Designing a minibinder against SlyA

SlyA is a bacterial transcriptional regulator of the MarR family. The site addressed here is formed mostly by helices, together with a short loop, and mixes nonpolar side chains with charged ones.

The target sequence, which may be one domain of the protein, is: MNEIEPLRRQVTAQLLNAGRQWRRIAERELEVLGISEACAAPLVWTGRLGGGVRQVTLAAYVGIEGPSLVRLLDQLAASDLIERRDDPTDRRAKTIWLTPAGERLAARIEDLLSGVRGQVLAEVSRDDLEVTLRVLKLFDAASVRSTEEVSA

The starting design, a 69-residue minibinder with three helices, is: DFDDEVARFMRRAMRDFRQMLRSMSPESKRRLLRALAEANGDDGDYDDDDFDDDDLELEFYRYFWFLQI

A model of the two together, with the target as the first chain:
Amino acid sequence: MNEIEPLRRQVTAQLLNAGRQWRRIAERELEVLGISEACAAPLVWTGRLGGGVRQVTLAAYVGIEGPSLVRLLDQLAASDLIERRDDPTDRRAKTIWLTPAGERLAARIEDLLSGVRGQVLAEVSRDDLEVTLRVLKLFDAASVRSTEEVSA
Amino acid sequence: DFDDEVARFMRRAMRDFRQMLRSMSPESKRRLLRALAEANGDDGDYDDDDFDDDDLELEFYRYFWFLQI
């Protein structure tokens, strides 16, 4: 007999555990590169956005605002990974640029984590990855519906 | 684009977190800070009396930073 409920419970329990394990793997890899995990995302996003990104735009991608982002950018600047410049189109705004060292580190982070994903998932077929994504996205759909306050 | 999906997710999560903080008592915030620091593997030596919402925001962000890269 097929016991579907224990399998469903196992799936939902593994969501958190898998996320925690991936986080630990990524932290371990970043430790080798000598950058804090908090600074890695602003650094990488600055590279992805093409450099010369306004701080408010970077904040929107990173998801943290003003003072908290400034703390991370100050750390990156102190490590010579970014610099701030006047925005040529708006002198009241600053744009964030990667230094050459910042460009190399951002690229290294992307390559390193891409490689780890390739190793961890090496034996997983494309079909299995697609099924996994479909299953995981069911939780997004359920969450969105539950946040709508529809009273009957 | 997956990068855009992750960015939107992070923005929502951080916004909801900040809004939750606005309704929390200082004692509840201290308990949350301790829980987040423990989850992030901090040494457990932090200043309970000298923190603000930005400290909490960064600890929460540290928990989810990996989603972006």

Every structure and outcome here comes from computation, and none has been checked by experiment. Each mutant is compared with the working design, the best one so far.

What happens with D54S and Y63M together? Binder Asp54 only grazes target Pro67, Ser68 and Arg71, and binder Tyr63 grazes target Leu16, Arg20 and Arg23. The mutant is predicted to bind better and becomes the working design. Ser54 hydrogen-bonds to target Arg71, which loses its salt bridge to binder Asp52, while Met63 stays peripheral. Either mutation could be responsible.

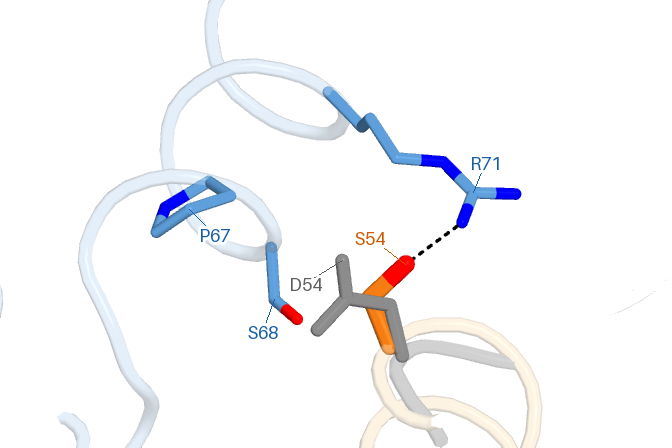
D54S beside target Pro67, Ser68 and Arg71, with the old side chain gray, the new one orange and the target's residues blue. Throughout, dashed lines are the polar contacts of just the one model drawn; only those that persist from model to model count as bonds in the text.

How do D3Y and W65K fare? Binder Asp3 touches target Trp45 and forms a salt bridge with Arg48, while binder Trp65 lies against target Ala26, Glu27, Leu30, Glu37 and Ala40. This pair is predicted to bind far worse, and no reliable complex emerges. Losing the broad tryptophan ring is a plausible cause, but the pair cannot separate that from the lost salt bridge.

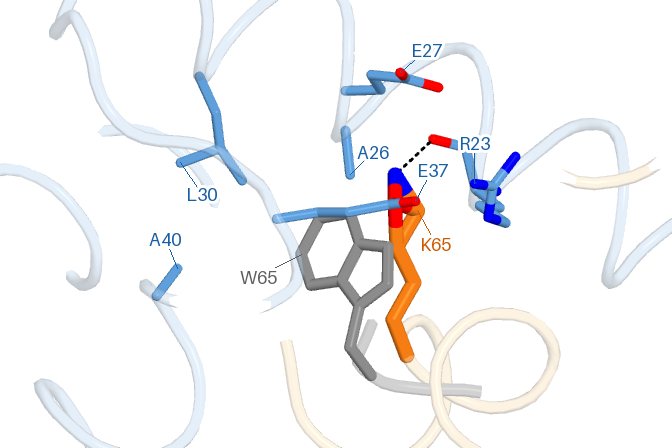
W65K with target Ala26, Glu27, Leu30, Glu37 and Ala40.

What about F66H with Q68N? Binder Phe66 rests on target Trp22 and Arg23. Binder Gln68 touches target Ala41 and hydrogen-bonds with Trp45, Arg48 and Val62. Predicted binding is worse. His66 keeps the same neighbours, while Asn68 gives up target Ala41 and bonds to the backbone of target Tyr61 instead of Val62. The more polar ring or the shorter amide may fit less well.

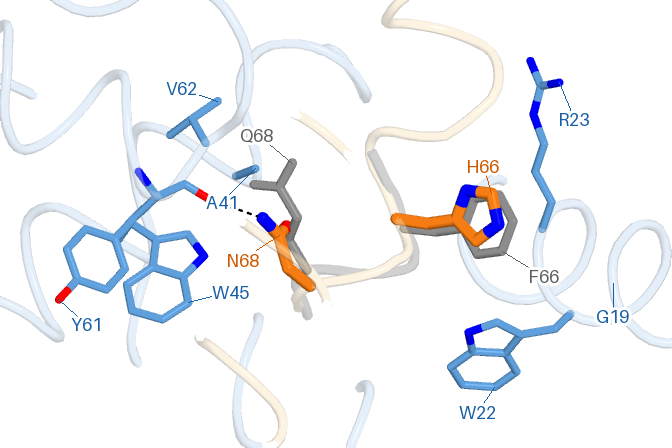
Q68N and F66H with target Trp22, Arg23, Ala41, Trp45, Tyr61 and Val62.

What do R18A and E57Q do? Binder Arg18 forms a salt bridge with target Glu65. Binder Glu57 sits near that same acid, bonding to its backbone and to target Ser68, and touching Ile64. The mutant is predicted to bind worse. Both new side chains make only glancing contact, so any relief of repulsion between the glutamates seems outweighed by the lost bonds.

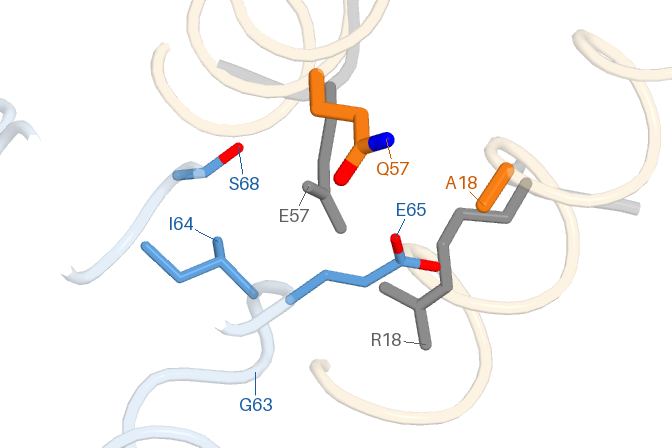
E57Q and R18A with target Ile64, Glu65 and Ser68.

How does F66W compare, given that binder Phe66 lies on target Trp22 and Arg23? It is predicted to bind about as well, and the working design keeps phenylalanine. Trp66 meets the same residues, suggesting that this spot has room for a larger ring but does not reward it.

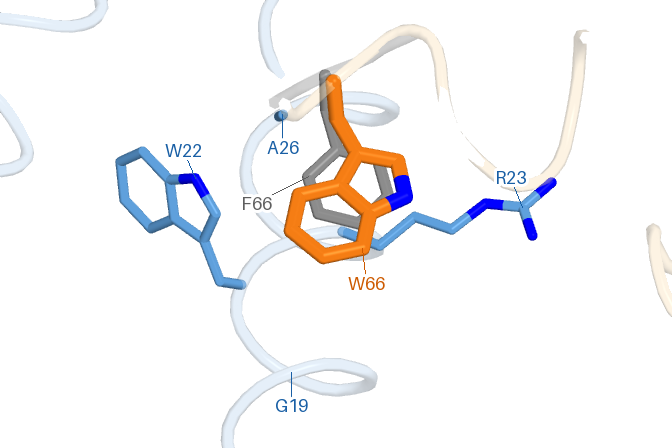
F66W with target Gly19, Trp22, Arg23 and Ala26.

What does W65K do alone, replacing the binder ring that covers target Ala26, Glu27, Leu30, Glu37 and Ala40? Binding is predicted to be far worse, with no dependable placement on the target. This mutation is therefore enough to account for the outcome with D3Y. Lysine might seem suited to the nearby glutamates, but it probably cannot replace a wide nonpolar face.

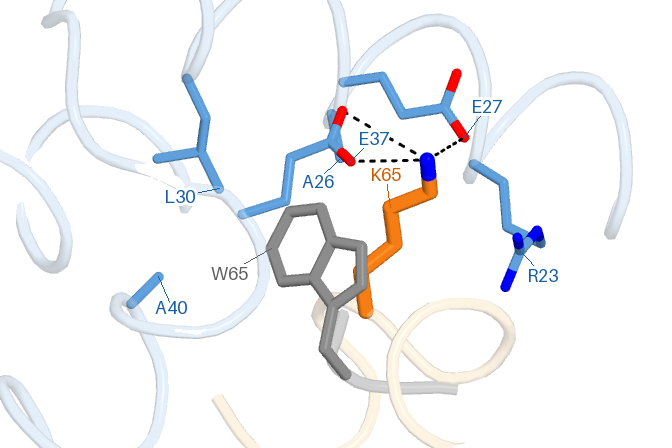
W65K among target Arg23, Ala26, Glu27, Leu30, Glu37 and Ala40.

What follows from L58I, where binder Leu58 contacts target Ser68, Arg71 and Leu72? The mutant is predicted to bind far better and is carried forward. Ile58 has the same partners, but its surroundings change. Binder Tyr61 gains contact with target Leu72 and a hydrogen bond to the Val62 backbone, and binder Asp52 regains its salt bridge to target Arg71. Branching closer to the backbone may let the neighbouring tyrosine seat more snugly.

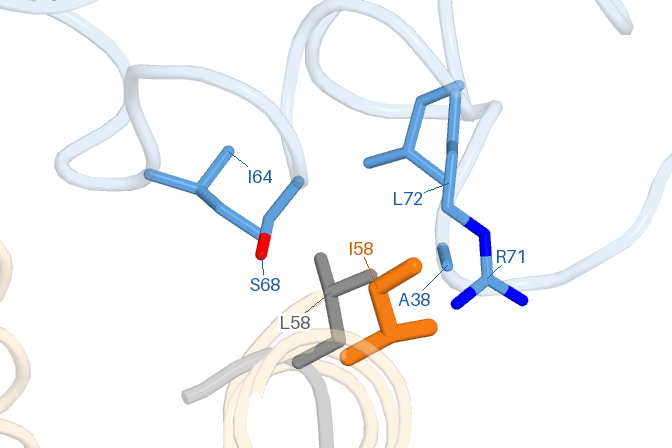
L58I with target Ile64, Ser68, Arg71 and Leu72.

What if S54E is combined with Y61N? Binder Ser54 touches target Ser68 and bonds to Arg71. Binder Tyr61 nestles among target Ala38, Val62, Ile64 and Leu72. Together the mutations are predicted to bind far worse. Glu54 lies against target Arg71 without forming a salt bridge. Asn61 bonds to the backbone of target Val62 and Gly63 but retains only Ile64 as a packing partner. An underfilled pocket is a likely cause, though Glu54 may contribute.

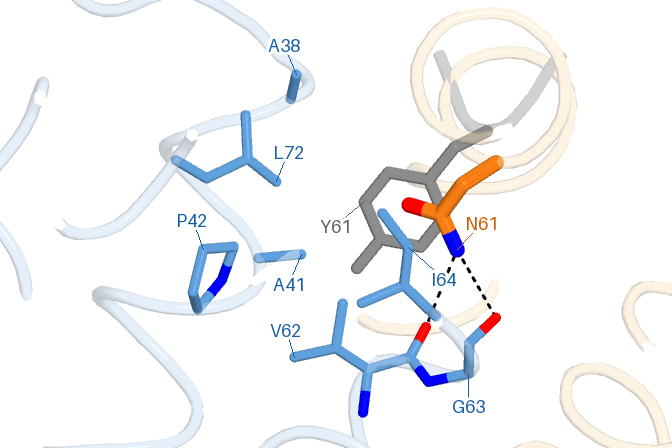
Y61N with target Ala38, Val62, Gly63, Ile64 and Leu72.

What does A7P do in the binder's first helix, where Ala7 touches target Tyr61? Predicted binding is essentially unchanged, and alanine stays. Pro7 also reaches target Trp45, while binder Asp3 loses that contact and binder Gln68 loses hydrogen bonds. Gains and losses may cancel, and proline is often tolerated near the start of a helix.

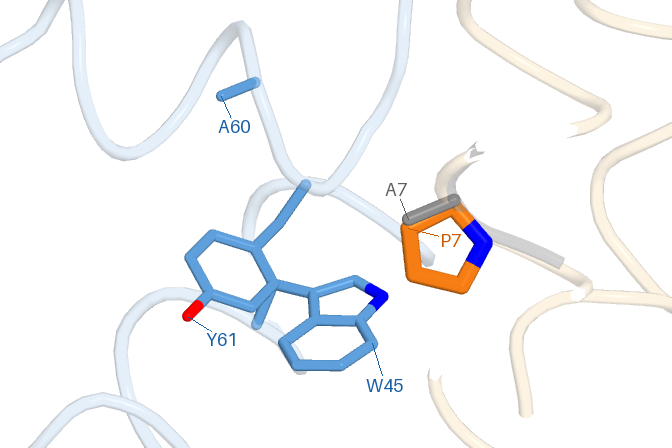
A7P with target Trp45, Ala60 and Tyr61.

How does Y61K fare in the pocket that binder Tyr61 occupies between target Ala38, Val62, Ile64 and Leu72? It is predicted to bind far worse, and the binder finds no convincing position. Removing the ring and placing a charge among nonpolar side chains are probably both costly.

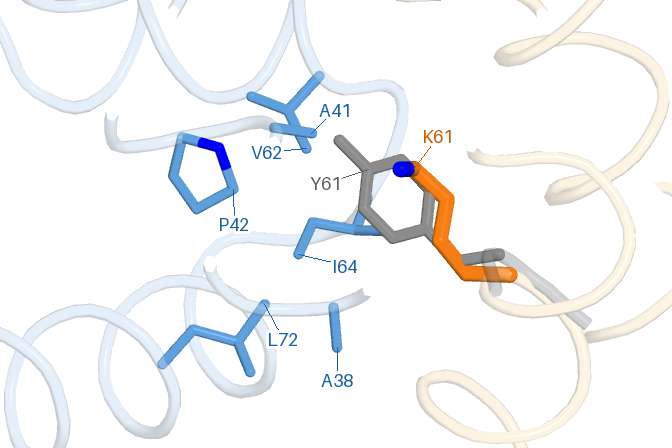
Y61K with target Ala38, Val62, Ile64 and Leu72.

What comes of D55N with M63E? Binder Asp55 forms a salt bridge with target Arg71, and binder Met63 just brushes target Arg23. The prediction is for far worse binding. Asn55 keeps a hydrogen bond to Arg71, binder Ser54 loses its own, and Glu63 gains a salt bridge to target Arg23. Salt bridges may not be interchangeable, with the one at Arg71 worth more, but neither mutation is tested alone.

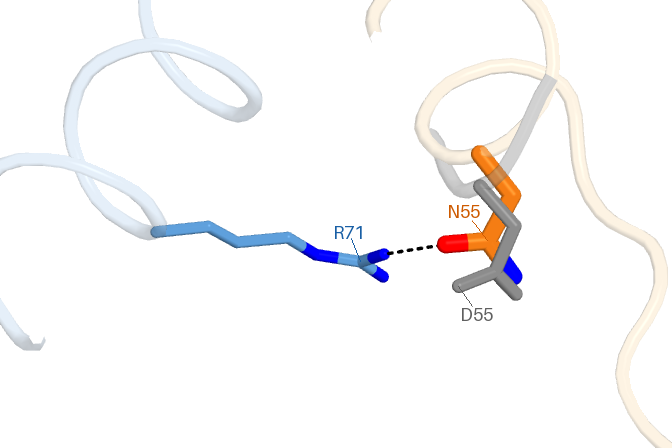
D55N beside target Arg71.

And E5Q with S54A? Binder Glu5 skims target Lys137, while binder Ser54 touches target Ser68 and hydrogen-bonds to Arg71. This mutant is predicted to bind better and becomes the working design. Gln5 skims target Asp140, and Ala54 keeps only the Ser68 contact, so the serine's bond is evidently dispensable. The contacts do not explain the gain, although alanine generally stabilizes a helix more than serine does.

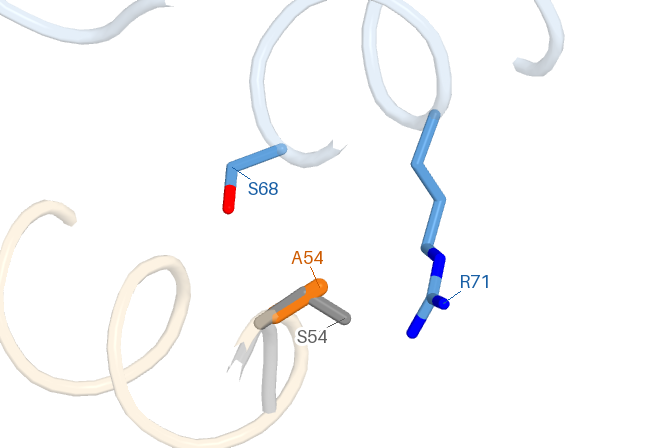
S54A with target Ser68 and Arg71.

What is the effect of I58R, where binder Ile58 leans on target Arg71 and Leu72? Predicted binding is far worse, without a trustworthy complex. A long, positive side chain probably suits neither the leucine nor the like-charged arginine.

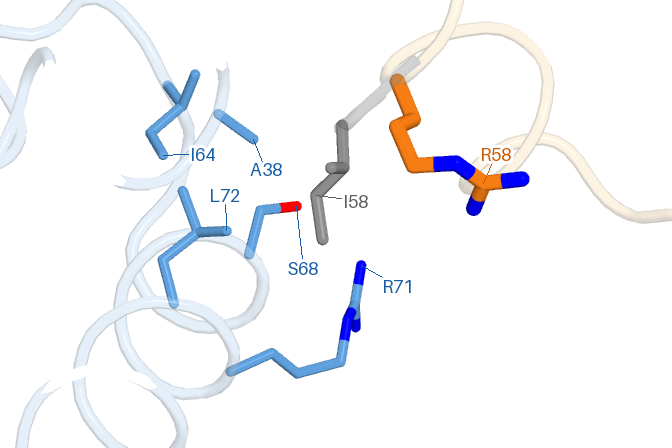
I58R with target Ser68, Arg71 and Leu72.

What about Y61W, replacing the binder tyrosine that contacts target Ala38, Val62, Ile64 and Leu72? The mutant is predicted to bind far worse. Trp61 keeps those contacts and the bond to the Val62 backbone, and adds target Ala41. However, binder Met14 comes off target Gly63 and Ile64, and binder Trp65 off target Leu113. The bigger ring may push the rest of the binder out of place.

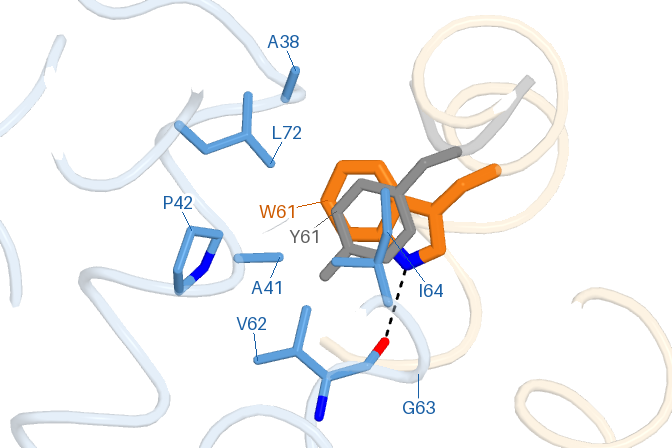
Y61W with target Ala38, Ala41, Val62, Ile64 and Leu72.

How does R18Q fare at the binder's salt bridge with target Glu65? It is predicted to bind worse. Gln18 makes no lasting contact, and binder Arg11 and Met14 lose some packing too. Arginine's reach and charge probably help hold the first helix against the target loop, which also fits the earlier mutant containing R18A.

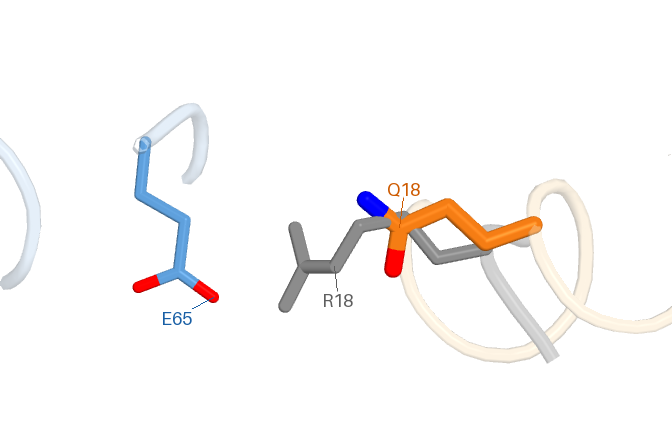
R18Q beside target Glu65.

What happens when I58L replaces the binder isoleucine lying against target Arg71 and Leu72? Binding is predicted to be far worse. Leu58 touches both, and target Ser68 as well, but binder Tyr61 loses its contact with target Leu72 and its bond to the Val62 backbone. This mirrors L58I and supports the idea that the shape at position 58 sets how the tyrosine sits.

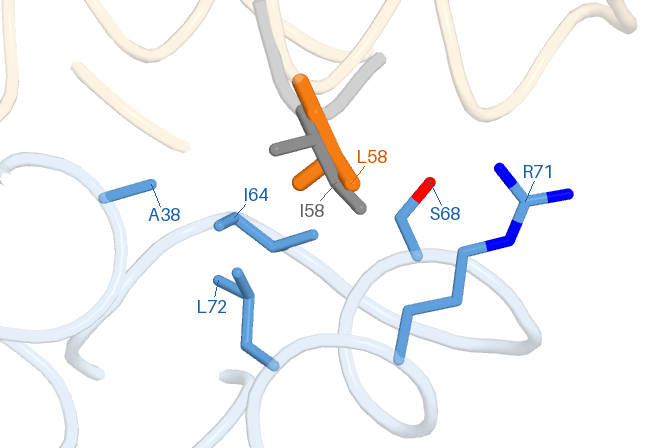
I58L with target Ile64, Ser68, Arg71 and Leu72.

What if I58L is paired with L67I? Binder Ile58 contacts target Arg71 and Leu72, whereas binder Leu67 has no regular partner on the target. The pair is predicted to bind far worse. Ile67 also stays clear of the target, and binder Tyr61 again loses its hydrogen bond. I58L alone is enough to account for the result.

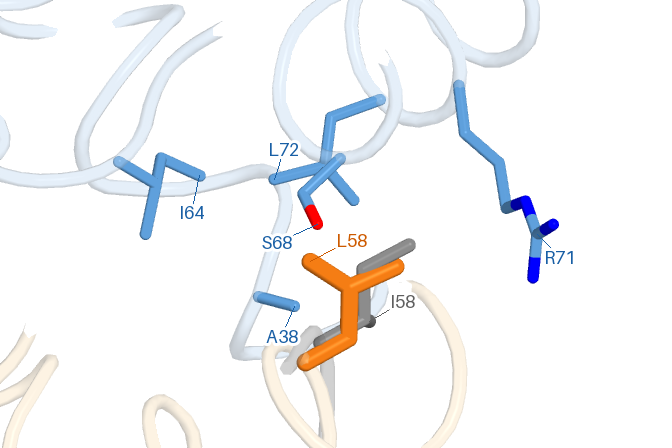
I58L with target Ala38, Ser68, Arg71 and Leu72.

How do D52W and Y61V perform? Binder Asp52 pairs with target Arg71, and binder Tyr61 spans target Ala38, Val62, Ile64 and Leu72. Far worse binding is predicted. Trp52 finds no stable partner, and Val61 reaches only target Ile64. Valine is probably too small for the pocket, though the lost salt bridge may share the blame.

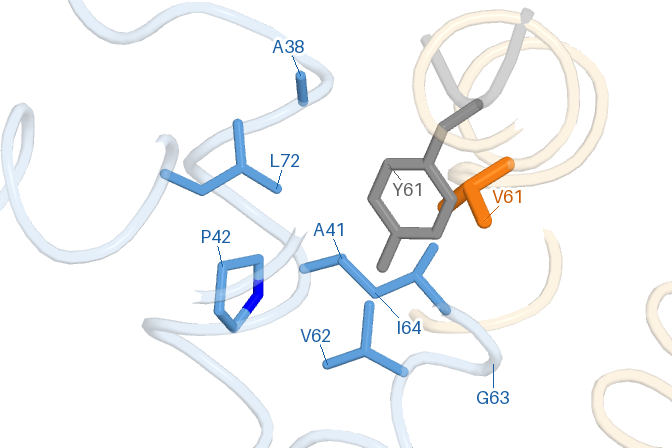
Y61V with target Ala38, Val62, Ile64 and Leu72.

What do R11K and Y61I bring? Binder Arg11 touches target Ala60 and bonds to its backbone, while binder Tyr61 fills the pocket by target Ala38, Val62, Ile64 and Leu72. This mutant is predicted to bind far worse. Lys11 loses hold of the target, and Ile61 meets only target Gly63 and Ile64. Either loss could matter, but nonpolar character alone seems unable to replace the tyrosine's shape.

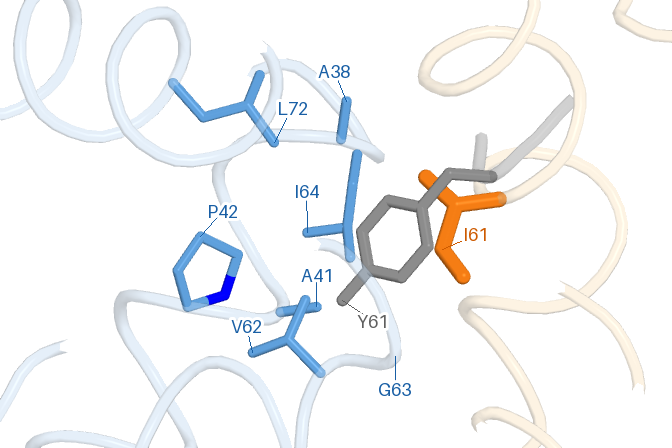
Y61I with target Ala38, Val62, Gly63, Ile64 and Leu72.

The best design overall carries E5Q, D54A (by way of serine), L58I and Y63M, and is predicted to bind far better than the start. Its sequence is: DFDDQVARFMRRAMRDFRQMLRSMSPESKRRLLRALAEANGDDGDYDDDDFDDADLEIEFYRMFWFLQI

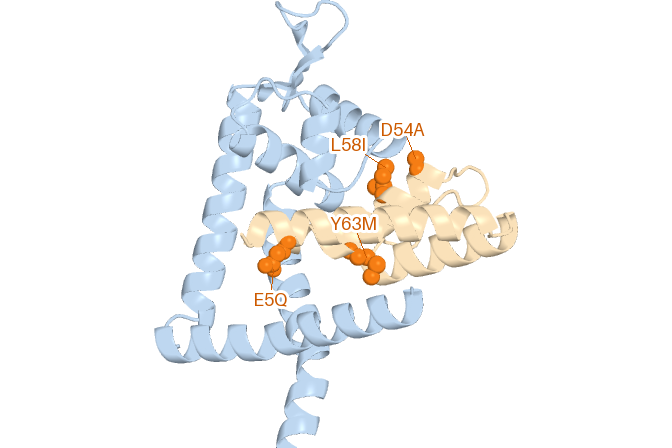
The final complex, with the target pale blue, the binder pale orange and the side chains that differ from the start as orange spheres.

The predictions favor a closely fitted core on the binder's third helix. Tyr61 fills the pocket of target Ala38, Val62, Ile64 and Leu72, Ile58 sits beside it on target Leu72, and Trp65 covers the patch around target Ala26, Leu30 and Ala40. Position 66 takes phenylalanine or tryptophan against target Trp22 and Arg23.

Around this core, they favor binder Arg18 opposite target Glu65. With less certainty, because the mutations came in pairs, they favor binder Asp52 and Asp55 near target Arg71, a small uncharged residue at 54, and keeping Arg11, Glu57 and Gln68. They argue against positive charges at binder positions 58, 61 and 65, leucine at 58, and either enlarging or shrinking Tyr61. An added contact offers little when it unseats the neighbouring ones.